# Side-chain changes in a minibinder against a ribbon-helix-helix protein

The surface covered by the binder lay mainly along a helix of the target, a ribbon-helix-helix domain-containing protein from Pseudomonadota. It extended into the loops on either side of that helix and onto a nearby strand and its adjoining loop, and it mixed nonpolar, polar and charged side chains.

The target sequence was: MTDQPLHPPVKRSVTIAGHPTSISLEPVFWEALEAEATRLALPVNALVARIDVERMEADDPPNLTSAIRQWLWHRRSDQTAA

The starting minibinder, 86 residues long, was: HNYYFYVQTLAVVIDFIRERLKAAGDKNALEDGDNPEHDDAYAAAAAAATGGRGLSPEQFRRLRRLLRQYRRYYRESKRLYRRQLQ

The predicted pose of the binder on its target:
């Protein structure tokens, strides 16, 4: 129950492994991703690249956008466990 | 923060991939990471070293391929950064 309206995905180009990669995420996920990158003292593209590495370790890798959302969800769950 | 930023980012990711391969039982990937002809042999050795509990051979080969890509970009970015300083 929030007063904020829902937003469509925003496409941004993130350079991963030397290639510009187009990533579409809703603003709330971009904000969360940027906040996590700041907290970890990483550039956003470094954090995305690390998530991509973890994605490739899955038996059936999700696409990168799905991997980012899942990663952010689990980060919130871990950080609120105190 | 043009090429300097990219060089630092690439180094962080390279180290992350190296640690994941090491945890998966790859004793030799760090020394022979640029040679794809040995990927299958290294994947089999890593699976044997972990008793099959680590990465699958397919996952292992994917990480080695990715490491080679990042190392190539790291070397190129360092070259371009040095040129920019001149």
């Amino acid at each position: 129950m929030t007063d904020q309206p829902l937003h469509p995905p925003v496409k941004r180009s993130v350079t991963i492994a030397g290639h510009p990669t187009s990533i579409s995420l809703e603003p709330v996920f971009w904000e969360a991703l940027e906040a996590e990158a700041t907290r970890l003292a990483l550039p956003v593209n470094a954090l995305v690249a690390r998530i991509d590495v973890e994605r490739m370790e899955a038996d059936d890798p999700p696409n990168l956008t799905s991997a980012i959302r899942q990663w952010l969800w689990h980060r919130r769950s871990d950080q609120t466990a105190a | 923060h043009n090429y300097y930023f990219y060089v630092q980012t690439l180094a962080v990711v390279i180290d992350f991939i190296r640690e994941r391969l090491k945890a998966a039982g790859d004793k030799n990937a760090l020394e022979d990471g640029d040679n794809p002809e040995h990927d299958d042999a290294y994947a089999a050795a890593a699976a044997a070293a972990t008793g099959g509990r680590g990465l699958s051979p397919e996952q292992f080969r994917r990480l080695r391929r990715l490491l080679r890509q990042y190392r190539r970009y790291y070397r190129e970015s360092k070259r371009l950064y040095r040129r920019q300083l001149q």

All structures described here were modeled, and all binding outcomes were predicted from those models rather than measured. Each variant was compared with the parent sequence, meaning the best design up to that point.

## Tyrosine in place of Val12

The first variant carried tyrosine in place of Val12, in the binder's first helix. The starting design had no reliable placement on the target, so the valine's contacts were unknown. The change was predicted to stabilize the complex and was carried forward. Tyr12 lay against target Leu42 and Arg50 and hydrogen-bonded to the arginine. Its ring and hydroxyl probably suited a site offering both nonpolar surface and a polar partner.

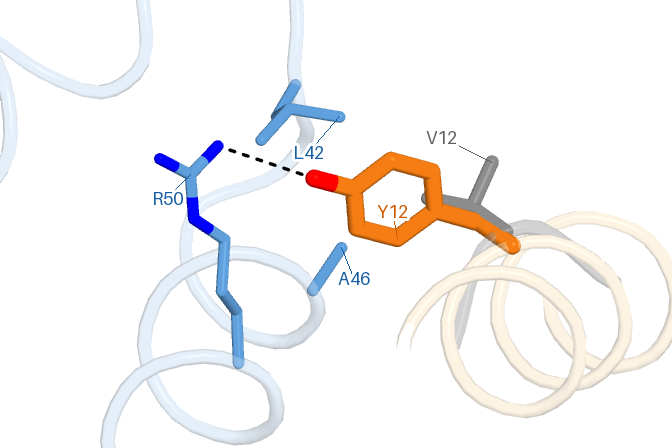
Tyrosine in place of Val12 beside target Leu42, Ala46 and Arg50, with the old side chain gray, the new one orange and target residues blue. Throughout, dashed lines are the polar contacts of just the one model drawn; a bond that most other predictions lack is treated as absent in the text.

## Glutamate in place of Tyr12 and glycine in place of Leu55

Glutamate in place of Tyr12 was paired with glycine in place of Leu55. The tyrosine had engaged target Leu42 and Arg50, while the leucine, in a binder loop, had touched target Glu57. The pair was predicted to be severely damaging, and the binder could no longer be placed reliably. Both changes removed nonpolar surface, a loss that any attraction between glutamate and Arg50 apparently could not offset.

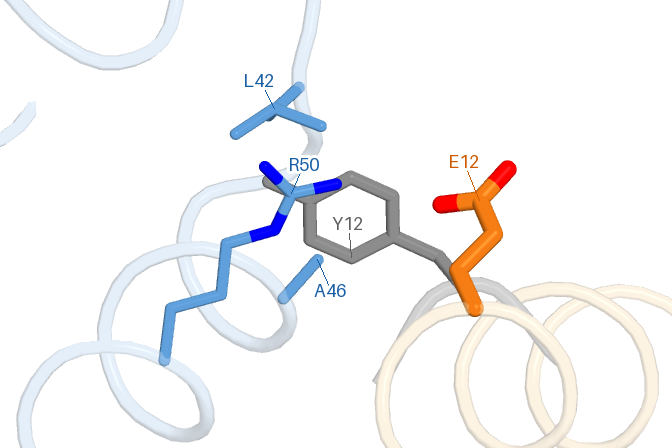
Glutamate in place of Tyr12, with target Leu42, Ala46 and Arg50.

## Histidine in place of Tyr70

In the binder's third helix, histidine in place of Tyr70 altered a residue resting on target Ala17. Predicted to be advantageous, this change entered the parent sequence. His70 touched the same alanine, so the contacts did not explain the gain.

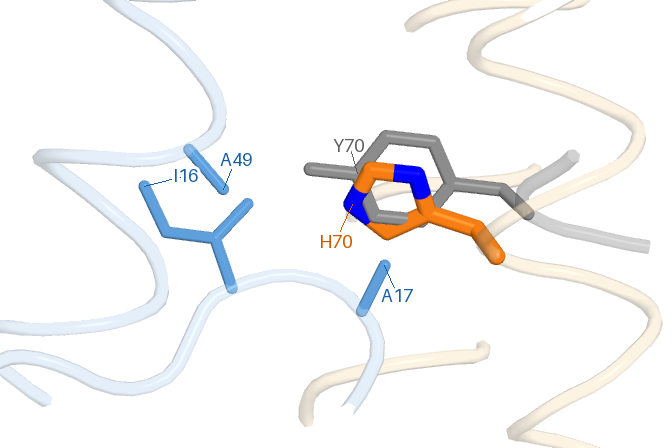
Histidine in place of Tyr70, with target Ile16, Ala17 and Ala49.

## Threonine in place of Tyr12 and leucine in place of Val13

This variant combined threonine in place of Tyr12, the partner of target Leu42 and Arg50, with leucine in place of Val13, which had met target Ala49. It was predicted to destabilize the complex greatly. Thr12 only grazed Arg50, whereas Leu13 reached both Ala49 and Arg50. Binder Thr9 shifted from target Ala46 to Pro43, binder Phe16 lost target Glu54, and binder Arg20 gained contact with target Glu57. Loss of the tyrosine's packing and hydrogen bond was a plausible cause, though the leucine may have contributed.

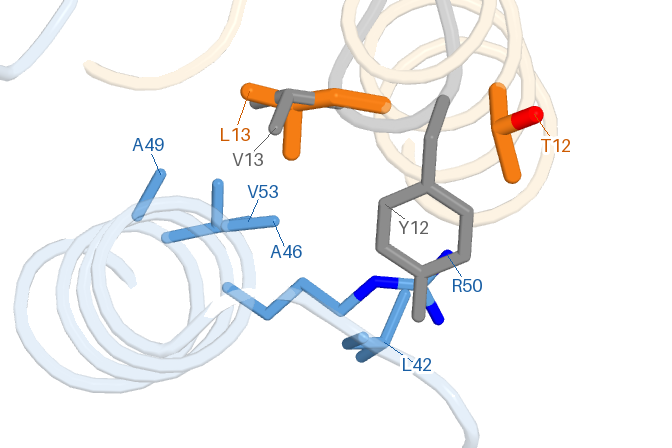
Threonine in place of Tyr12 and leucine in place of Val13, with target Leu42, Ala46, Ala49, Arg50 and Val53.

## Phenylalanine in place of Leu63 and serine in place of Tyr73

The third helix received phenylalanine in place of Leu63 and serine in place of Tyr73. The leucine had contacted target Met56 and Glu57, and the tyrosine target Ala17 and Gly18. Together the changes were predicted to be highly damaging. No dependable arrangement of the two chains emerged. A rigid ring may have fitted poorly at position 63, but its effect could not be separated from that of the serine.

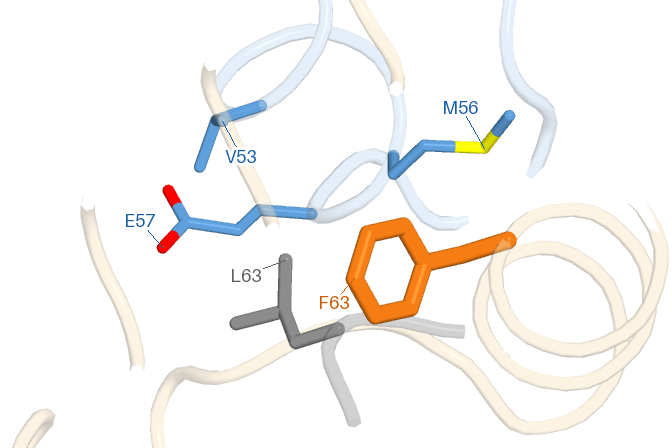
Phenylalanine in place of Leu63, superimposed on the parent's pose, with target Val53, Met56 and Glu57.

## Valine in place of Thr9 and alanine in place of Tyr73

Valine in place of Thr9, which had touched target Ala46, accompanied alanine in place of Tyr73, which had covered target Ala17 and Gly18. The combination was predicted to stabilize the complex, and both changes were kept. Val9 met target Pro43, Asn45 and Ala46, while Ala73 retained only Ala17. Binder Tyr6 now lay against Gly18 and hydrogen-bonded to the backbone of Ala17 and Gly18. Valine's extra methyl group may have improved packing, and alanine may have left room for Tyr6, but neither change was tested alone.

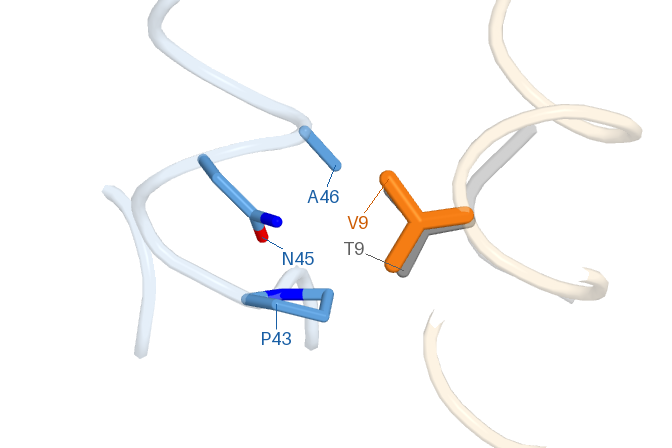
Valine in place of Thr9, with target Pro43, Asn45 and Ala46.

## Tyrosine in place of Phe5

Tyrosine in place of Phe5 added a hydroxyl to a ring lying on target Pro43. The change was predicted to be tolerated, with no clear benefit, and the parent sequence stood. Tyr5 kept that contact and hydrogen-bonded to target Asn45, but binder Tyr6 lost its interactions with target Ala17 and Gly18. The added hydrogen bond apparently offered little net gain.

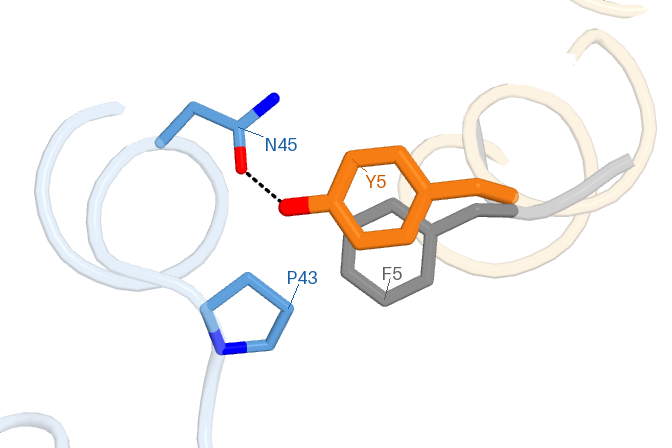
Tyrosine in place of Phe5, with target Pro43 and Asn45.

## Tyrosine in place of Val9

Tyrosine in place of Val9 enlarged the side chain seated among target Pro43, Asn45 and Ala46. This was predicted to destabilize the complex. Tyr9 hydrogen-bonded to target Asn45 and the backbone of target Thr15, but neither it nor binder Phe5 now touched Pro43, and binder Tyr6 lost its bond to target Ala17. The large ring probably disturbed packing that the compact valine had allowed.

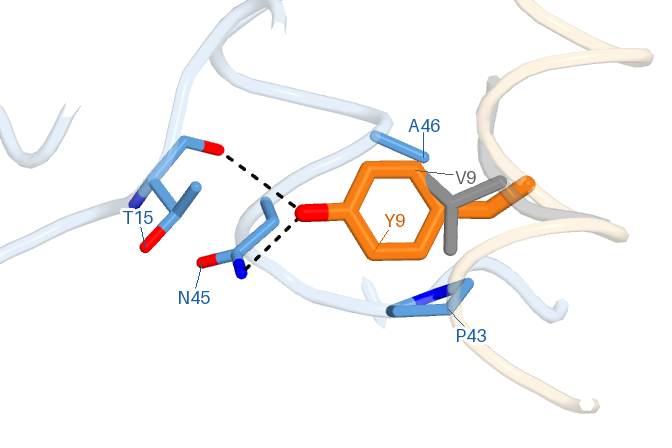
Tyrosine in place of Val9, with target Thr15, Pro43, Asn45 and Ala46.

## Isoleucine in place of Tyr6 and glutamine in place of Phe16

Isoleucine in place of Tyr6 came with glutamine in place of Phe16. The tyrosine had engaged target Thr15, Ala17 and Gly18, and the phenylalanine had spanned target Arg50, Val53 and Glu54. The variant was predicted to be very damaging. Neither new residue held a persistent contact, and binder Tyr12 lost its hydrogen bond to Arg50, although binder Arg20 reached target Glu57. Removing both rings likely loosened the first helix on the target, with the share of each unresolved.

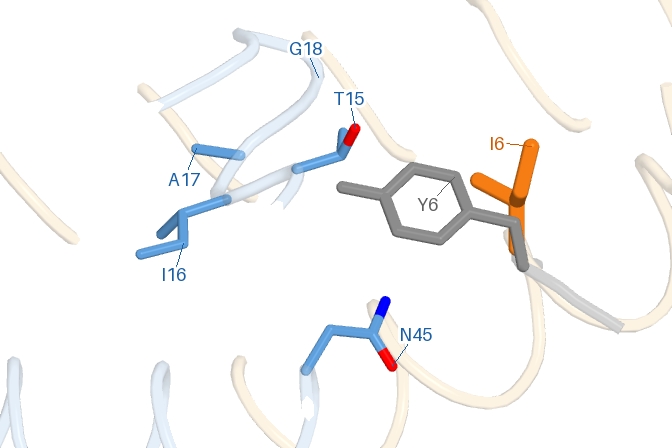
Isoleucine in place of Tyr6, with target Thr15, Ile16, Ala17, Gly18 and Asn45.

## Aspartate in place of Gly33 and glutamine in place of Ala45

Aspartate in place of Gly33, in a binder loop, was combined with glutamine in place of Ala45, in the binder's second helix. Neither original residue had consistently touched the target. The pair was predicted to be advantageous and was retained. The new residues also lacked lasting contacts, so the interface offered no explanation.

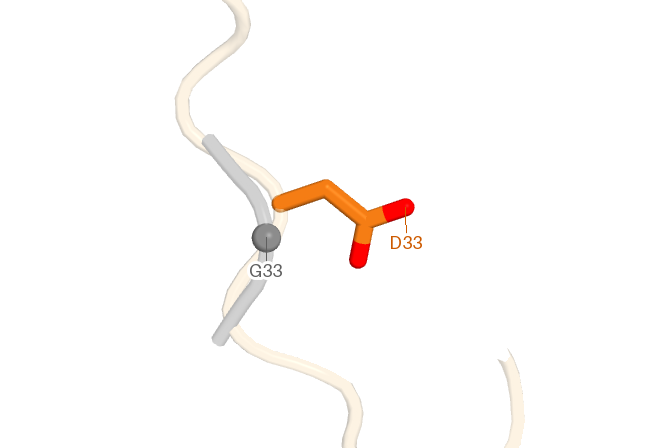
Aspartate in place of Gly33, with no target residue near enough to be drawn.

## Asparagine in place of Leu10

Asparagine in place of Leu10 altered a first-helix residue that only brushed target Ala17. The change was predicted to stabilize the complex and joined the parent sequence. Asn10 remained just as peripheral, but binder Phe5 gained contact with target Asn45, as did binder Leu63 with target Val53. A small resettling of the binder may have been responsible. Binder Tyr6 lost its hydrogen bonds to the target backbone, suggesting that they were dispensable.

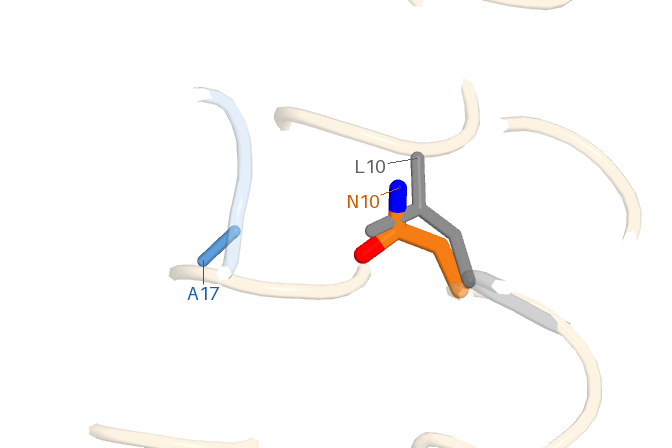
Asparagine in place of Leu10, with target Ala17.

## Lysine in place of Ile17 and alanine in place of Leu66

This variant had lysine in place of Ile17 and alanine in place of Leu66. The original residues had converged on target Val53 from separate helices, and the leucine had also touched target Met56. The changes were predicted to destabilize the complex severely, leaving the binder's position uncertain. Adding a charge while removing bulk probably disrupted a shared hydrophobic patch, although either change might have dominated.

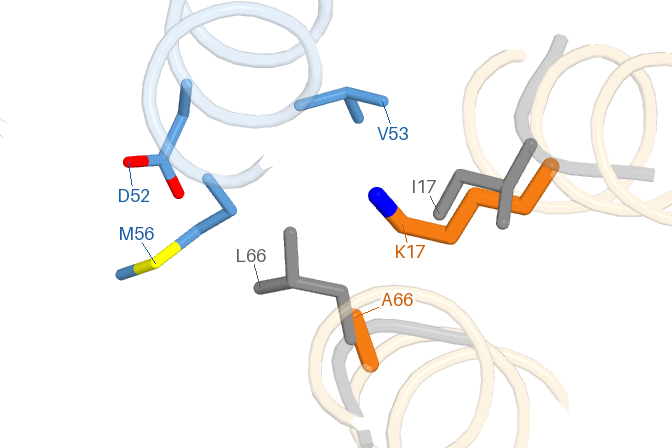
Lysine in place of Ile17 and alanine in place of Leu66, superimposed on the parent's pose, with target Asp52, Val53 and Met56.

## Tryptophan in place of Val13 and aspartate in place of Phe16

Tryptophan in place of Val13, opposite target Ala49, was joined by aspartate in place of Phe16, which had covered target Arg50, Val53 and Glu54. The combination was predicted to be strongly damaging, and no well-defined complex resulted. Tryptophan may have been too large for the space over Ala49, while aspartate removed a ring and may have been repelled by Glu54. These effects were not separated.

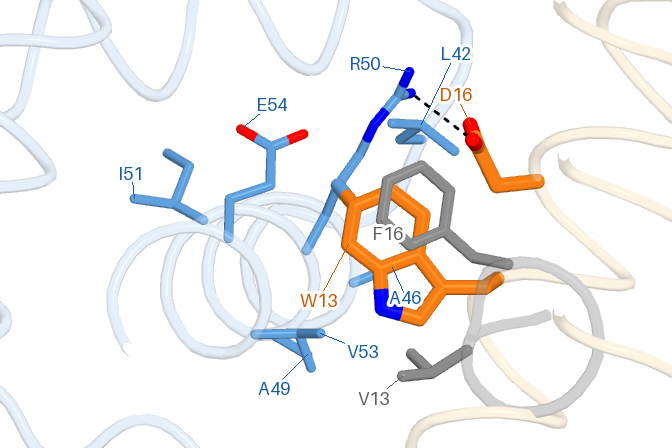
Tryptophan in place of Val13 and aspartate in place of Phe16, with target residues including Ala49, Arg50, Val53 and Glu54.

## Tyrosine in place of Phe5 and phenylalanine in place of Ala73

Tyrosine in place of Phe5 recurred, now with phenylalanine in place of Ala73. Phe5 had touched target Pro43 and Asn45, and Ala73 target Ala17. The pair was predicted to destabilize the complex. Tyr5 added a hydrogen bond to Asn45 and Phe73 spread over target Thr15, Ala17 and Gly18, but binder Leu63 lost target Val53. Because Tyr5 had been tolerated alone, albeit in an earlier parent sequence, bulk at position 73 was the likelier cause.

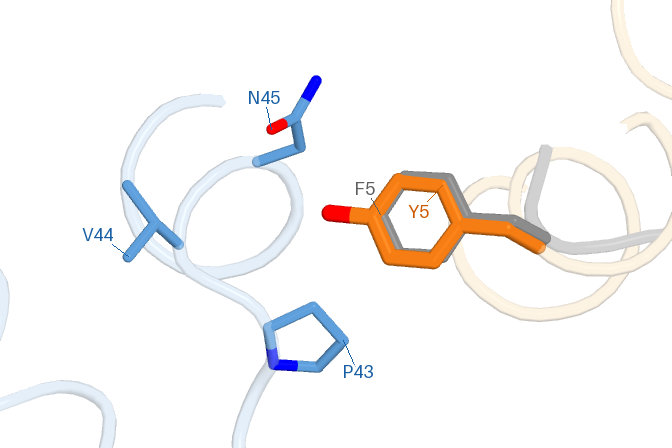
Tyrosine in place of Phe5, with target Pro43, Val44 and Asn45.

## Methionine in place of Arg62

Methionine in place of Arg62 changed a third-helix residue that had touched target Met56 and Pro61 and hydrogen-bonded to the backbone of target Met56 and Ala58. It was predicted to be tolerated without improvement and was not adopted. Met62 kept only the packing against Met56, while binder Gln59 acquired a bond to the Ala58 backbone, which may have compensated.

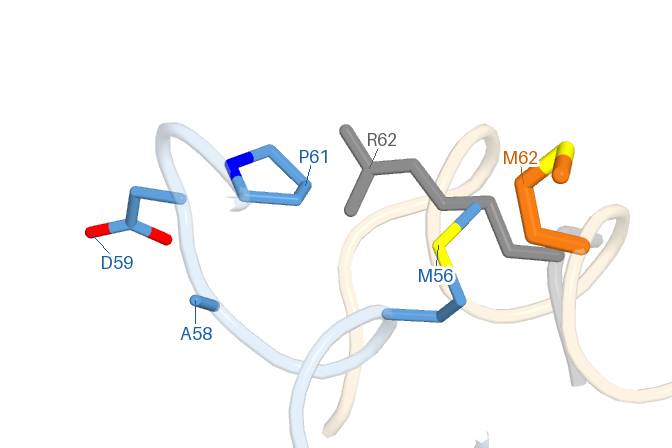
Methionine in place of Arg62, with target Met56, Ala58, Asp59 and Pro61.

## Tyrosine in place of Leu63

Tyrosine in place of Leu63 put a ring where leucine had met target Val53, Met56 and Glu57. The change was predicted to be damaging. Tyr63 kept those neighbors and hydrogen-bonded to Glu57 and the Val53 backbone. However, binder Leu66 lost Met56, and binder Gln59 lost its bond to target Asp59. The ring probably displaced nearby side chains, consistent with the earlier variant containing Phe63.

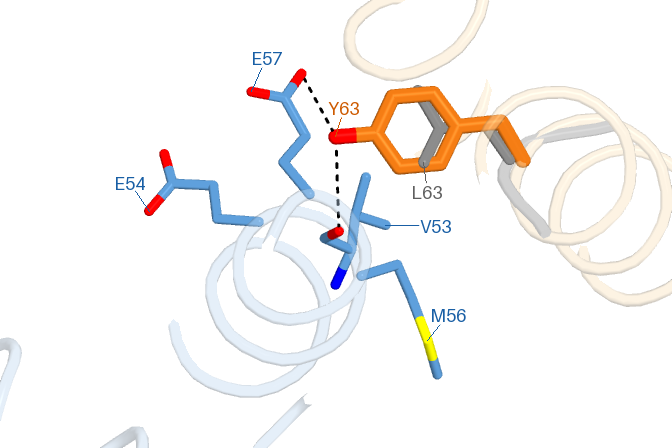
Tyrosine in place of Leu63, with target Val53, Glu54, Met56 and Glu57.

## Tryptophan in place of Gln59

Tryptophan in place of Gln59 replaced a third-helix residue that had lain against target Glu57, hydrogen-bonding to its backbone and to target Asp59. This variant was predicted to destabilize the complex. Trp59 still touched Glu57 but made neither bond, while binder Leu55 and Leu63 lost target Glu57 and Val53, respectively. A slender amide appeared to suit this polar edge better than a bulky indole.

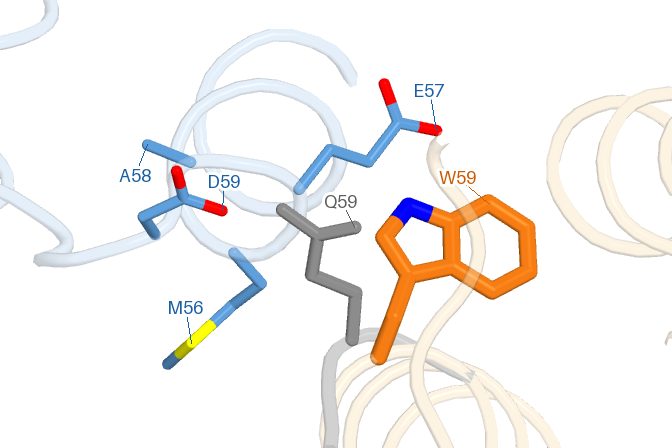
Tryptophan in place of Gln59, with target Met56, Glu57, Ala58 and Asp59.

## The resulting design and the preferences of the target

The best design was the variant that introduced asparagine in place of Leu10: HNYYFYVQVNAYVIDFIRERLKAAGDKNALEDDDNPEHDDAYAAQAAAATGGRGLSPEQFRRLRRLLRQHRRAYRESKRLYRRQLQ

It also inherited Val9, Tyr12, Asp33, Gln45, His70 and Ala73. Together these changes were predicted to stabilize the complex greatly relative to the start, and the interface was modeled with confidence.

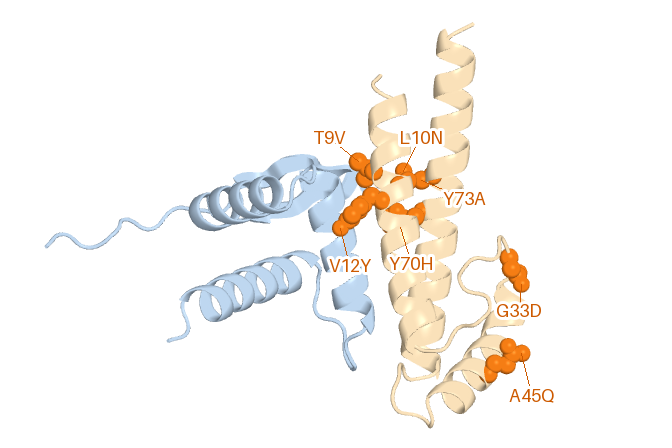
The whole final complex, with the target pale blue, the binder pale orange and side chains that differ from the start as orange spheres.

The predictions favored a largely nonpolar face on the binder's first helix. Tyrosine at position 12, packing and hydrogen-bonding at target Arg50, had the most direct support. They also favored compact valines at positions 9 and 13, over target Ala46 and Ala49, and aromatic rings at positions 5, 6 and 16. Binder Phe16, Ile17, Leu63 and Leu66 gathered around target Val53, although the evidence for positions 6, 13, 16, 17 and 66 came only from paired changes.

At the target's acidic edge, the favored design used Gln59 for hydrogen bonding and Arg20, which was never varied, for salt bridges to target Glu54 and Glu57. Binder position 62 accepted arginine or methionine. Near target Ala17, the predictions preferred histidine to tyrosine at position 70 and, less certainly, alanine at position 73. They argued against small or polar replacements in the central nonpolar patch, and against large rings at positions 9, 59 and 63. Extra hydrogen bonds brought no predicted advantage where neighboring packing was lost.